# A minibinder against a pentatricopeptide repeat protein

The target, a pentatricopeptide repeat-containing protein from asterids: MNGFVKTGKLQKAFDFLQDMENSGMIPDIVSYNTLISGLCKMRNVEEGMKLFEVLELKGMSPDVITYNTLISSYCKESMFDKACLLLSRGVVKGFVPNHVTWYILVSSLLKELQ

The starting minibinder: MFIEALKEAVEYVKKNPELLEAVLKGGKPYAFPLEKTKKFVVIVNGKIYVYDLDEDGDLSPEAIEEIKRLFKEAQ

The predicted pose of the binder on its target:
């Protein structure tokens, strides 16, 4: 999984997930987190969000790592409104922000206002 | 509720240079209340923990115990 993300081939990463499903394998939350994290490192948060929505459609519950990764990526791209929207949607669905979530948001707001 | 507490926390930290430095650069641990949203904030090692205060402004016993551990680990 990590090797596909390092090559930067987003379509190949999506194709890999499809191949796993076609072979009767179900990618787990760790596999989605790894790919979402890689997309965010490549400054492609919107594709990371597409995978997040696929994860939800498959009935998986995004964990704190998935939320924090996307929120951090939105903040790093100066898209704070989208970070807050994702946070608000997550809280309605039972996401409980943790100490890393608070740090990401507080530090990002302090840096943006400086 | 979460966004309100976030805004109060940011305003409080901005007004206190030592807290601003602790968030941005790290350093010794800090703890302070947020009176409007009834929260208690602990900043330690690049992490920000937020606890509820009750109607009397008190922390729960579980929160007190956790905060004590956080400060010991930061020593």

The site is largely helical and runs along target residues His99 to Gln114, with Cys84, Leu87 and Pro97 nearby. The binder meets it with helix 1, helix 2 and strand 3. Residues numbered up to 75 below are the binder's, and higher numbers are the target's.

All structures here are computer models, and every binding outcome is predicted from them rather than measured. Each step mutates the incumbent, the best design so far, and is judged against it.

## Strand 3 and its loop

What do Ile48→Tyr and Tyr49→Leu do? On strand 3, Ile48 rests against target Trp102, Tyr103 and Val106, and Tyr49 against His99. The predicted effect is strongly negative, so the starting design stays. No reliable complex emerges. Tyrosine may crowd position 48, or leucine may poorly replace the ring beside His99.

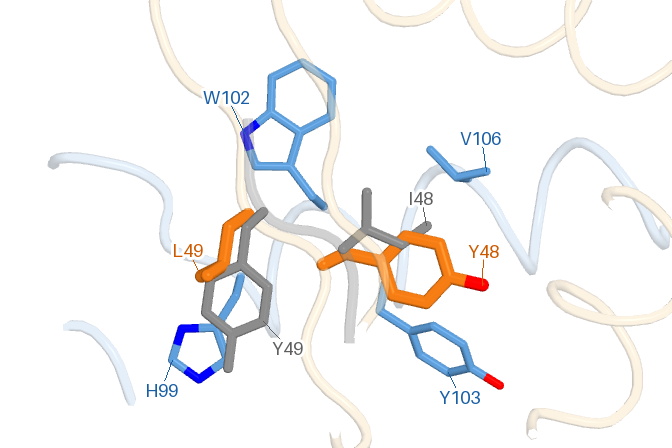
Ile48→Tyr and Tyr49→Leu, laid onto the earlier pose near His99, Trp102, Tyr103 and Val106, with old side chains gray, new ones orange and target residues blue. Dashes in these pictures mark polar contacts in a single prediction; the text follows the consensus of the predictions, so the two can differ.

How do Gly46→Val and Ile48→Leu fare? Loop residue Gly46 only grazes target Tyr103, while Ile48 meets Trp102, Tyr103 and Val106. The variant is expected to be a weaker binder and is dropped. Its placement is uncertain. Leucine branches differently from isoleucine, and branched valine might strain the loop.

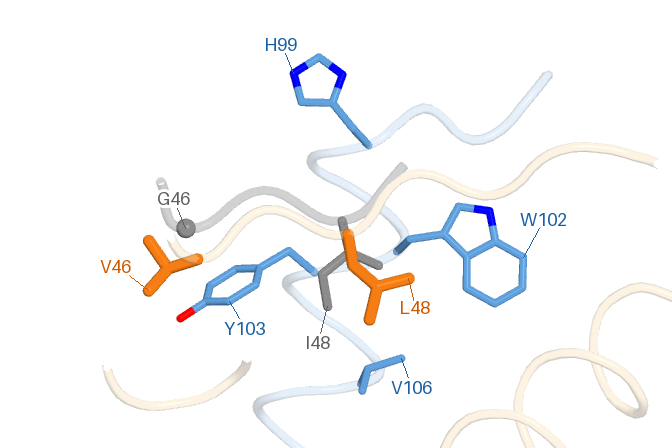
Ile48→Leu and Gly46→Val near His99, Trp102, Tyr103 and Val106.

## The helices along Val106 and Leu110

What follows from Val10→Ile and Tyr49→Arg? Val10 in helix 1 touches target Val106, Leu109 and Leu110, and Tyr49 touches His99. The pair is predicted to be very harmful and is discarded. The model finds no convincing fit, perhaps because position 10 lacks room or because arginine replaces a ring with a flexible, charged chain.

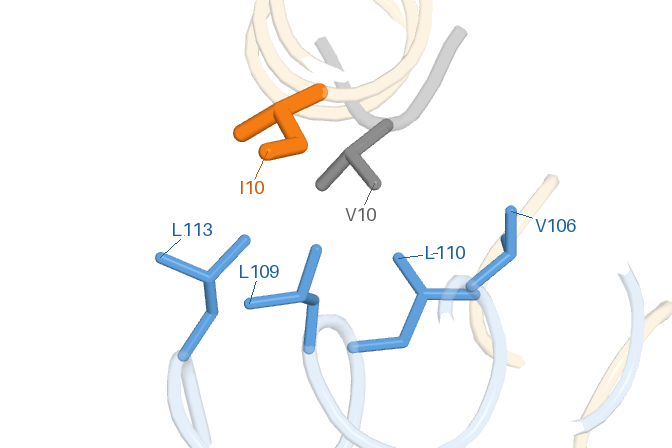
Val10→Ile beside Val106, Leu109, Leu110 and Leu113.

What about Val23→Leu with Gln75→Ala? Val23 in helix 2 lies against target Ser107 and Leu110, and its backbone hydrogen-bonds to Tyr103. Terminal Gln75 has no steady contact. A much weaker binder is expected, and the incumbent stands. No dependable pose remains. Position 23 is the likelier cause, since a longer side chain could push the backbone away from Tyr103.

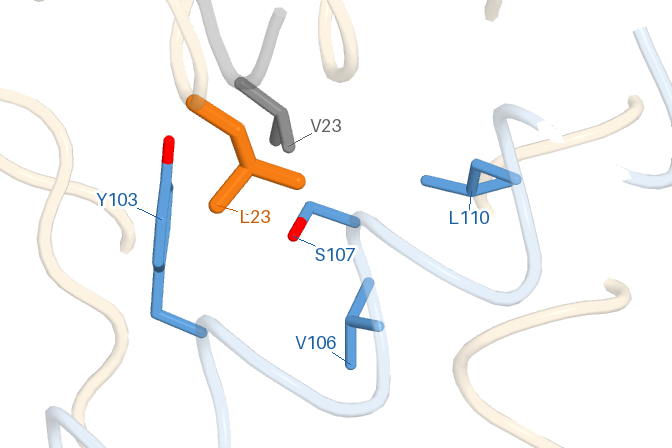
Val23→Leu near Tyr103, Val106, Ser107 and Leu110.

What happens with Leu6→Pro and Leu24→Tyr? Leu6 in helix 1 contacts target Trp102, Leu105, Val106 and Leu109, while Leu24 in helix 2 touches Lys111. The predicted effect is sharply negative, and neither is kept. The binder cannot be placed reliably. Proline disrupts helices and has less reach than leucine, making it the natural suspect.

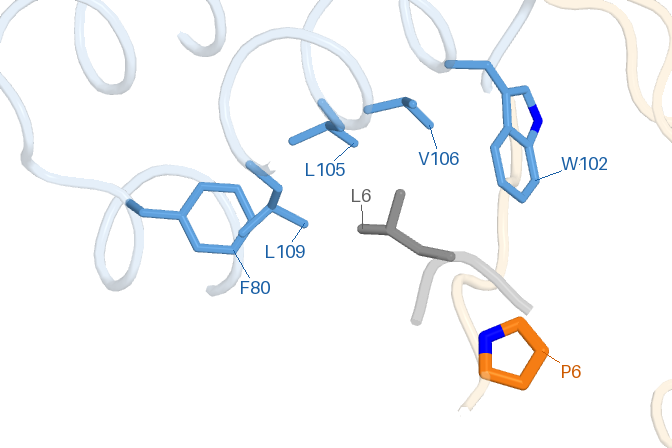
Leu6→Pro, laid onto the earlier pose near Phe80, Trp102, Leu105, Val106 and Leu109.

How do Ile3→Leu and Ala9→Ile change things? Both sit in helix 1, where Ile3 brushes target Cys84 and Leu87 and Ala9 makes no steady contact. Together they are predicted to be helpful, and the variant becomes the incumbent. Leu3 settles against Cys84 and Ile9 reaches Trp102 and Val106, although Val10 loses Leu110. Covering more nonpolar surface plausibly explains the gain, but the credit cannot be divided.

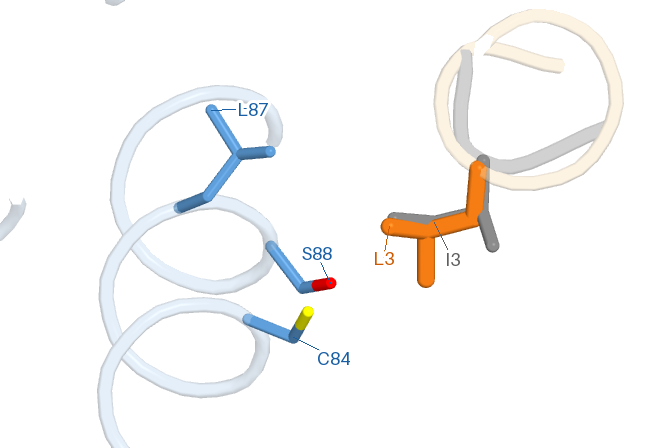
Ile3→Leu beside Cys84, Leu87 and Ser88.

## The ends of helix 1 and the neighboring surface

What do Phe2→Ile and Lys14→Leu bring? Phe2 lies among target Leu87, Pro97, Trp102 and Leu105, and Lys14 touches Leu110 and Leu113. This variant is expected to be a far weaker binder and is set aside. Its pose is unresolved. Isoleucine may not fill the space of the phenyl ring, though Leu14 could also contribute.

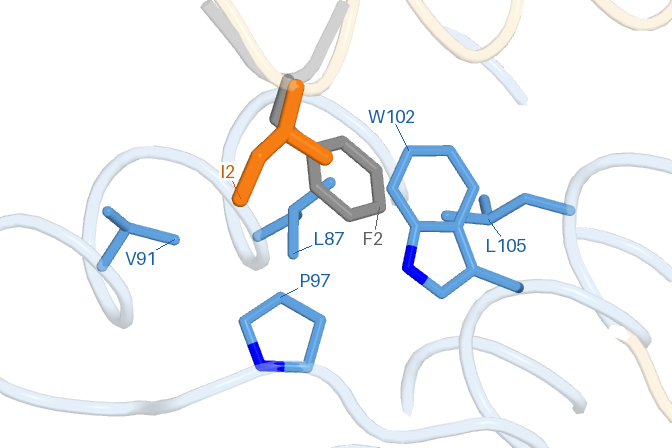
Phe2→Ile, laid onto the earlier pose near Leu87, Val91, Pro97, Trp102 and Leu105.

Where do Val13→Asn and Leu20→Lys lead? Val13 in helix 1 and Leu20 in helix 2 both touch target Leu110. The predicted effect is negative, so the incumbent stays. Both replacements still meet Leu110, and Lys20 adds Gln114. Ala5 gains Trp102 and Val23 gains side-chain contact with Tyr103 and Val106, while Val10 loses Val106. Polar groups probably make a poor cover for leucine, despite the added contacts.

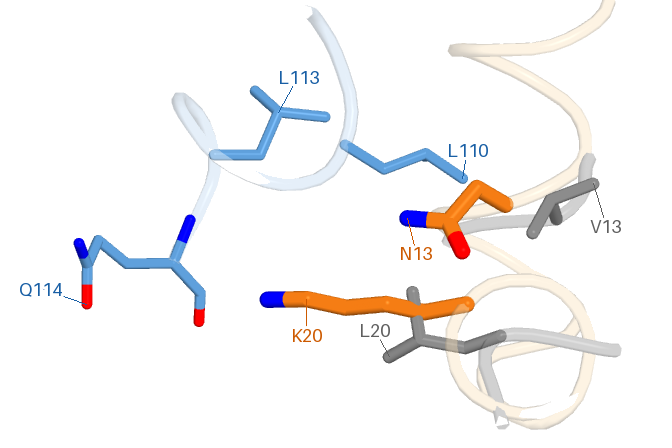
Leu20→Lys and Val13→Asn near Leu110, Leu113 and Gln114.

How does Val23→Leu fare alongside Ile48→Thr? Val23 touches target Ser107 and Leu110, and Ile48 meets Trp102, Tyr103 and Val106. The combination is predicted to be severely harmful and is rejected. No trustworthy complex forms. Leu23 may again be too long, and threonine brings a hydroxyl into largely nonpolar surroundings.

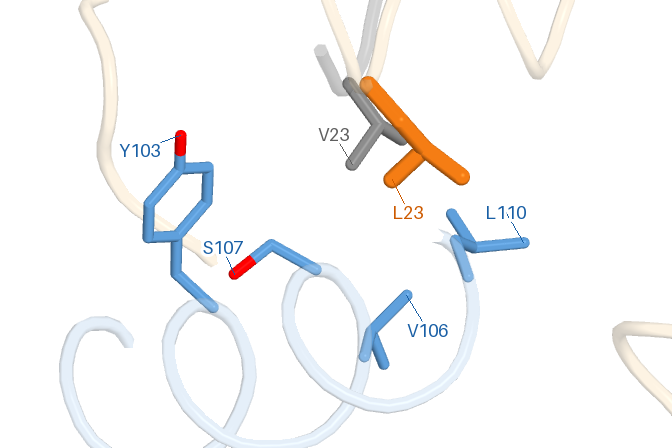
Val23→Leu, laid onto the earlier pose near Tyr103, Val106, Ser107 and Leu110.

What comes of Lys7→Tyr and Lys14→Gln in helix 1? Lys7 has no steady contact, while Lys14 reaches target Leu110 and Leu113. A stronger binder is expected, and both mutations are carried forward. Tyr7 lies against Leu109, Gln14 retains Leu110, Ala5 gains Trp102 and Val10 recovers Leu110. The ring may usefully extend the nonpolar face, though glutamine's share is unknown.

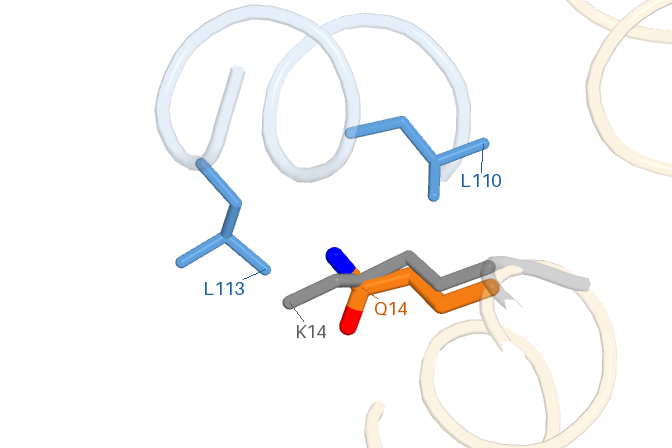
Lys14→Gln beside Leu110 and Leu113.

## Helices and strand around Trp102 and Tyr103

What is the effect of Val10→Leu with Ile48→Trp? Val10 contacts target Val106, Leu109 and Leu110. Ile48 meets Trp102, Tyr103 and Val106 and now makes a backbone-to-backbone hydrogen bond with His99. The predicted effect is heavily negative, and the pair is dropped. The docking becomes uncertain, possibly because both mutations add bulk where the surfaces already meet closely.

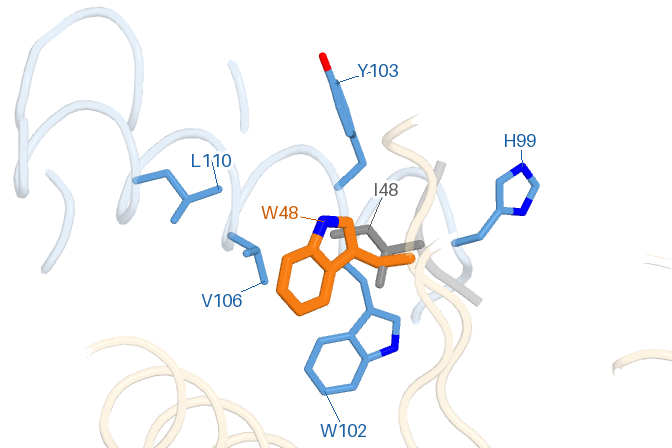
Ile48→Trp near His99, Trp102, Tyr103, Val106 and Leu110.

And Leu3→His with Tyr49→Trp? Leu3 touches target Cys84, and Tyr49 touches His99. The result is expected to be a much weaker binder, leaving the incumbent in place. There is no credible pose to inspect. Histidine may be too polar beside Cys84, or tryptophan too large beside His99.

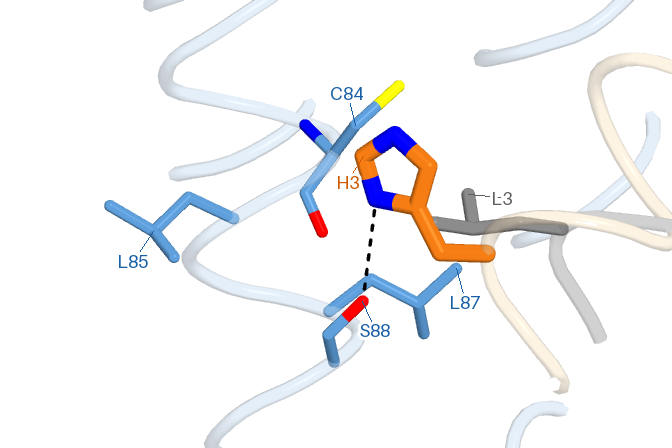
Leu3→His near Cys84, Leu85, Leu87 and Ser88.

What do Gly46→Lys and Lys47→His do? Gly46 skims target Tyr103 from the loop, and Lys47 on strand 3 contacts His99. The pair is predicted to be helpful and yields a new incumbent. Lys46 now lies against Tyr103, while His47 keeps His99. Lysine's long, unbranched chain may suit the aromatic ring in a way the earlier valine could not, although His47 may matter as much.

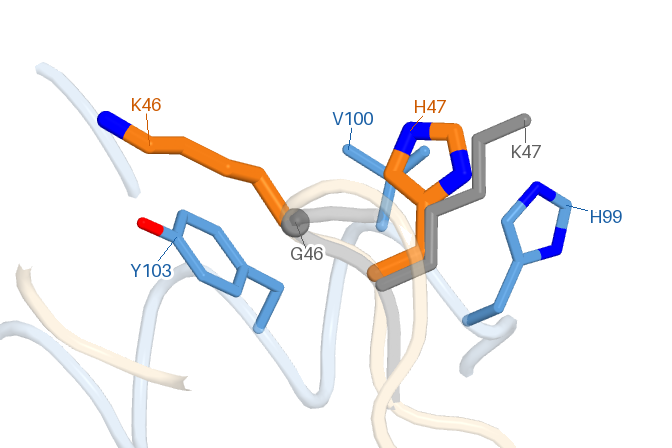
Lys47→His and Gly46→Lys near His99, Val100 and Tyr103.

How do Leu20→Glu and Tyr49→Ala compare with the incumbent? Leu20 covers target Leu110, and Tyr49 meets His99. Their predicted effect is negative, and neither is retained. Glu20 only brushes Leu110 and Gln114, Ala49 has no steady contact, and Leu6 loses Leu109. Thinner packing on both sides of the site is the likely cost.

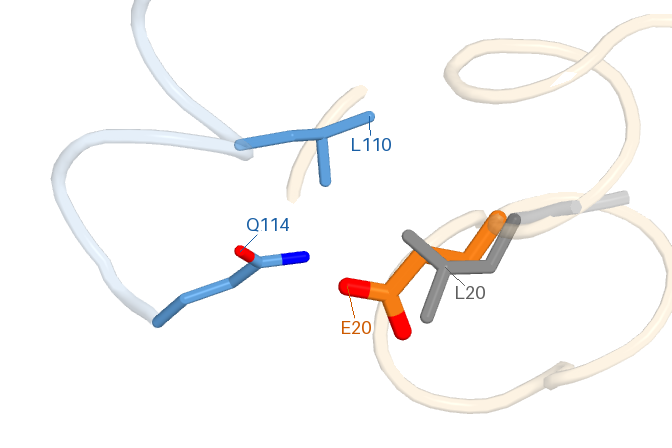
Leu20→Glu beside Leu110 and Gln114.

## Helix 1 facing Leu109 and Leu110

What happens with Val13→Ile and Ile67→Val? Val13 touches target Leu110, while Ile67 in helix 3 has no steady contact. The pair is predicted to be harmless but no better, so the incumbent stays. Ile13 keeps Leu110 and Val67 remains out of contact, suggesting that position 13 has room for a slightly larger nonpolar group.

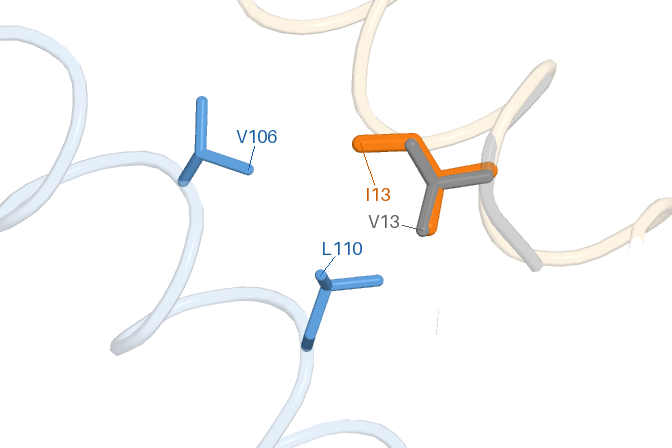
Val13→Ile beside Val106 and Leu110.

What if Val13→Ile comes with Tyr30→Arg? Val13 rests on target Leu110, and Tyr30 on strand 1 makes no steady contact. The predicted effect is roughly neutral, and the variant is not adopted. Ile13 again meets Leu110, Arg30 stays clear of the target, and Ala5 loses Trp102. Valine and isoleucine appear interchangeable at position 13.

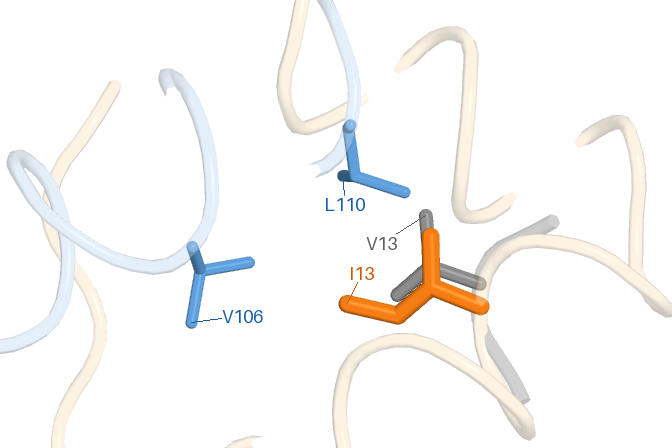
Val13→Ile near Val106 and Leu110.

How do Leu6→Ala and Ile48→Leu turn out? Leu6 spans target Trp102, Leu105, Val106 and Leu109. Ile48 touches Trp102, Tyr103 and Val106, with its backbone bonded to His99. A weaker binder is expected, so both are discarded. Ala6 reaches only Leu105, and Leu48 keeps the side-chain contacts but loses the hydrogen bond. A gap under helix 1, a shifted strand or both could be responsible.

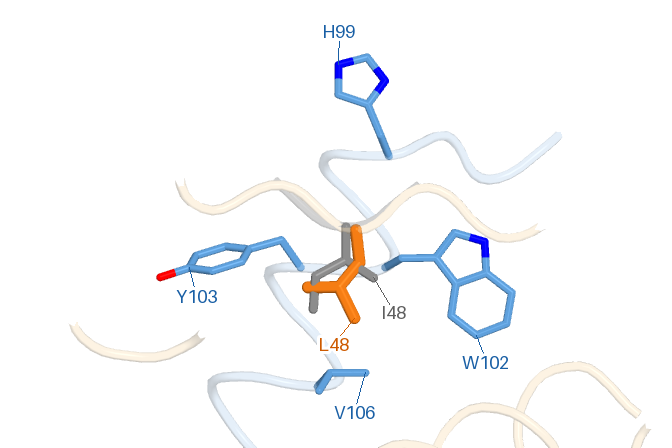
Ile48→Leu near His99, Trp102, Tyr103 and Val106.

What results from Leu6→Lys and Val23→Phe? Leu6 sits among target Trp102, Leu105, Val106 and Leu109, while Val23 touches Ser107 and Leu110 and hydrogen-bonds through its backbone to Tyr103. The pair is predicted to be very harmful and is rejected. No clear binding mode survives. Lysine would bury a charge among nonpolar groups, and phenylalanine probably crowds position 23.

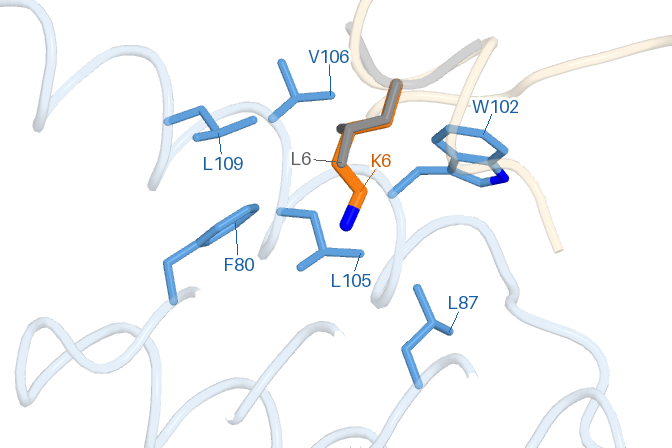
Leu6→Lys, laid onto the earlier pose near Phe80, Leu87, Trp102, Leu105, Val106 and Leu109.

What about Tyr7→Gly with Val13→Trp? Tyr7 lies against target Leu109, and Val13 against Leu110. The predicted effect is negative, and the incumbent holds. Gly7 loses contact, while Trp13 reaches Leu110, Leu113 and Gln114. Val10 trades Val106 for Leu113, Leu19 gains Leu110, and Val23 gains Val106. These additions may not repay the lost ring, glycine's loosening of the helix or a shift forced by tryptophan.

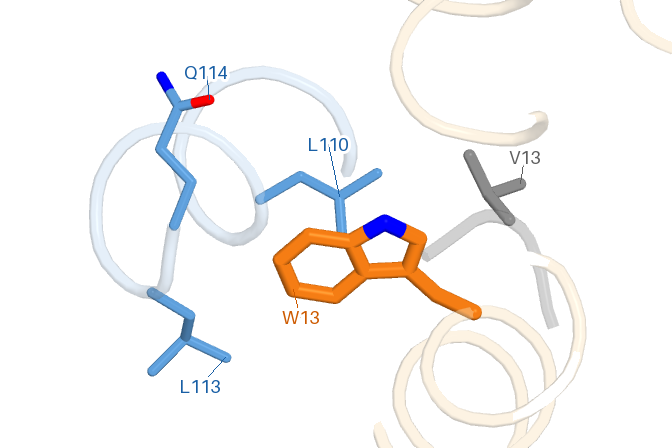
Val13→Trp near Leu110, Leu113 and Gln114.

## The whole interface

The best design overall carries Ile3→Leu, Lys7→Tyr, Ala9→Ile, Lys14→Gln, Gly46→Lys and Lys47→His. It is expected to be a far stronger binder than the start, and its interface is modelled with confidence.

Its sequence: MFLEALYEIVEYVQKNPELLEAVLKGGKPYAFPLEKTKKFVVIVNKHIYVYDLDEDGDLSPEAIEEIKRLFKEAQ

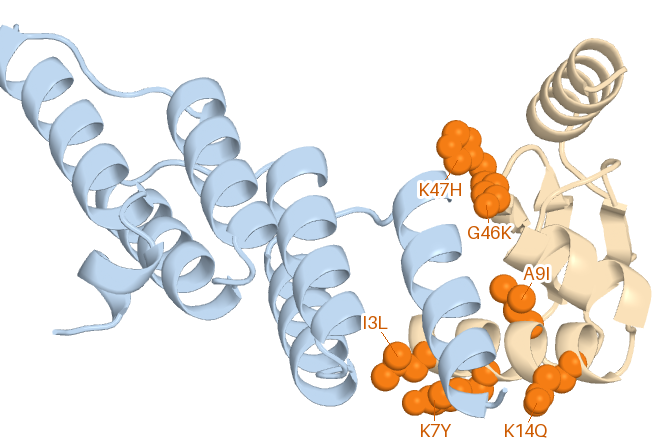
The final complex, with the target pale blue, the binder pale orange and side chains that differ from the start as orange spheres.

The predictions favor a closely fitted nonpolar face over target Trp102, Leu105, Val106, Leu109 and Leu110. Because mutations came in pairs, preferences at single positions are inferences. Binder helix 1 carries much of this face through aromatic Phe2, aliphatic Leu6 and compact Val10, with valine or isoleucine at position 13. Leu3, Tyr7 and Ile9 widen it, and polar Gln14 suits its edge.

On binder helix 2, the models favor nonpolar Leu20 over target Leu110 and small Val23 with its backbone near Tyr103. On strand 3, they favor Ile48 against Trp102, Tyr103 and Val106, its backbone bonded to His99. Tyr49 and His47 flank that target histidine, while loop residue Lys46 covers Tyr103.

The predictions argue against extra bulk at binder positions 10 and 23, replacing Ile48 or Tyr49, charge at positions 6 and 20, shrinking Phe2 or Leu6, and proline or glycine in helix 1. They favor keeping these central residues intact and adding contact from nearby positions that make little or none.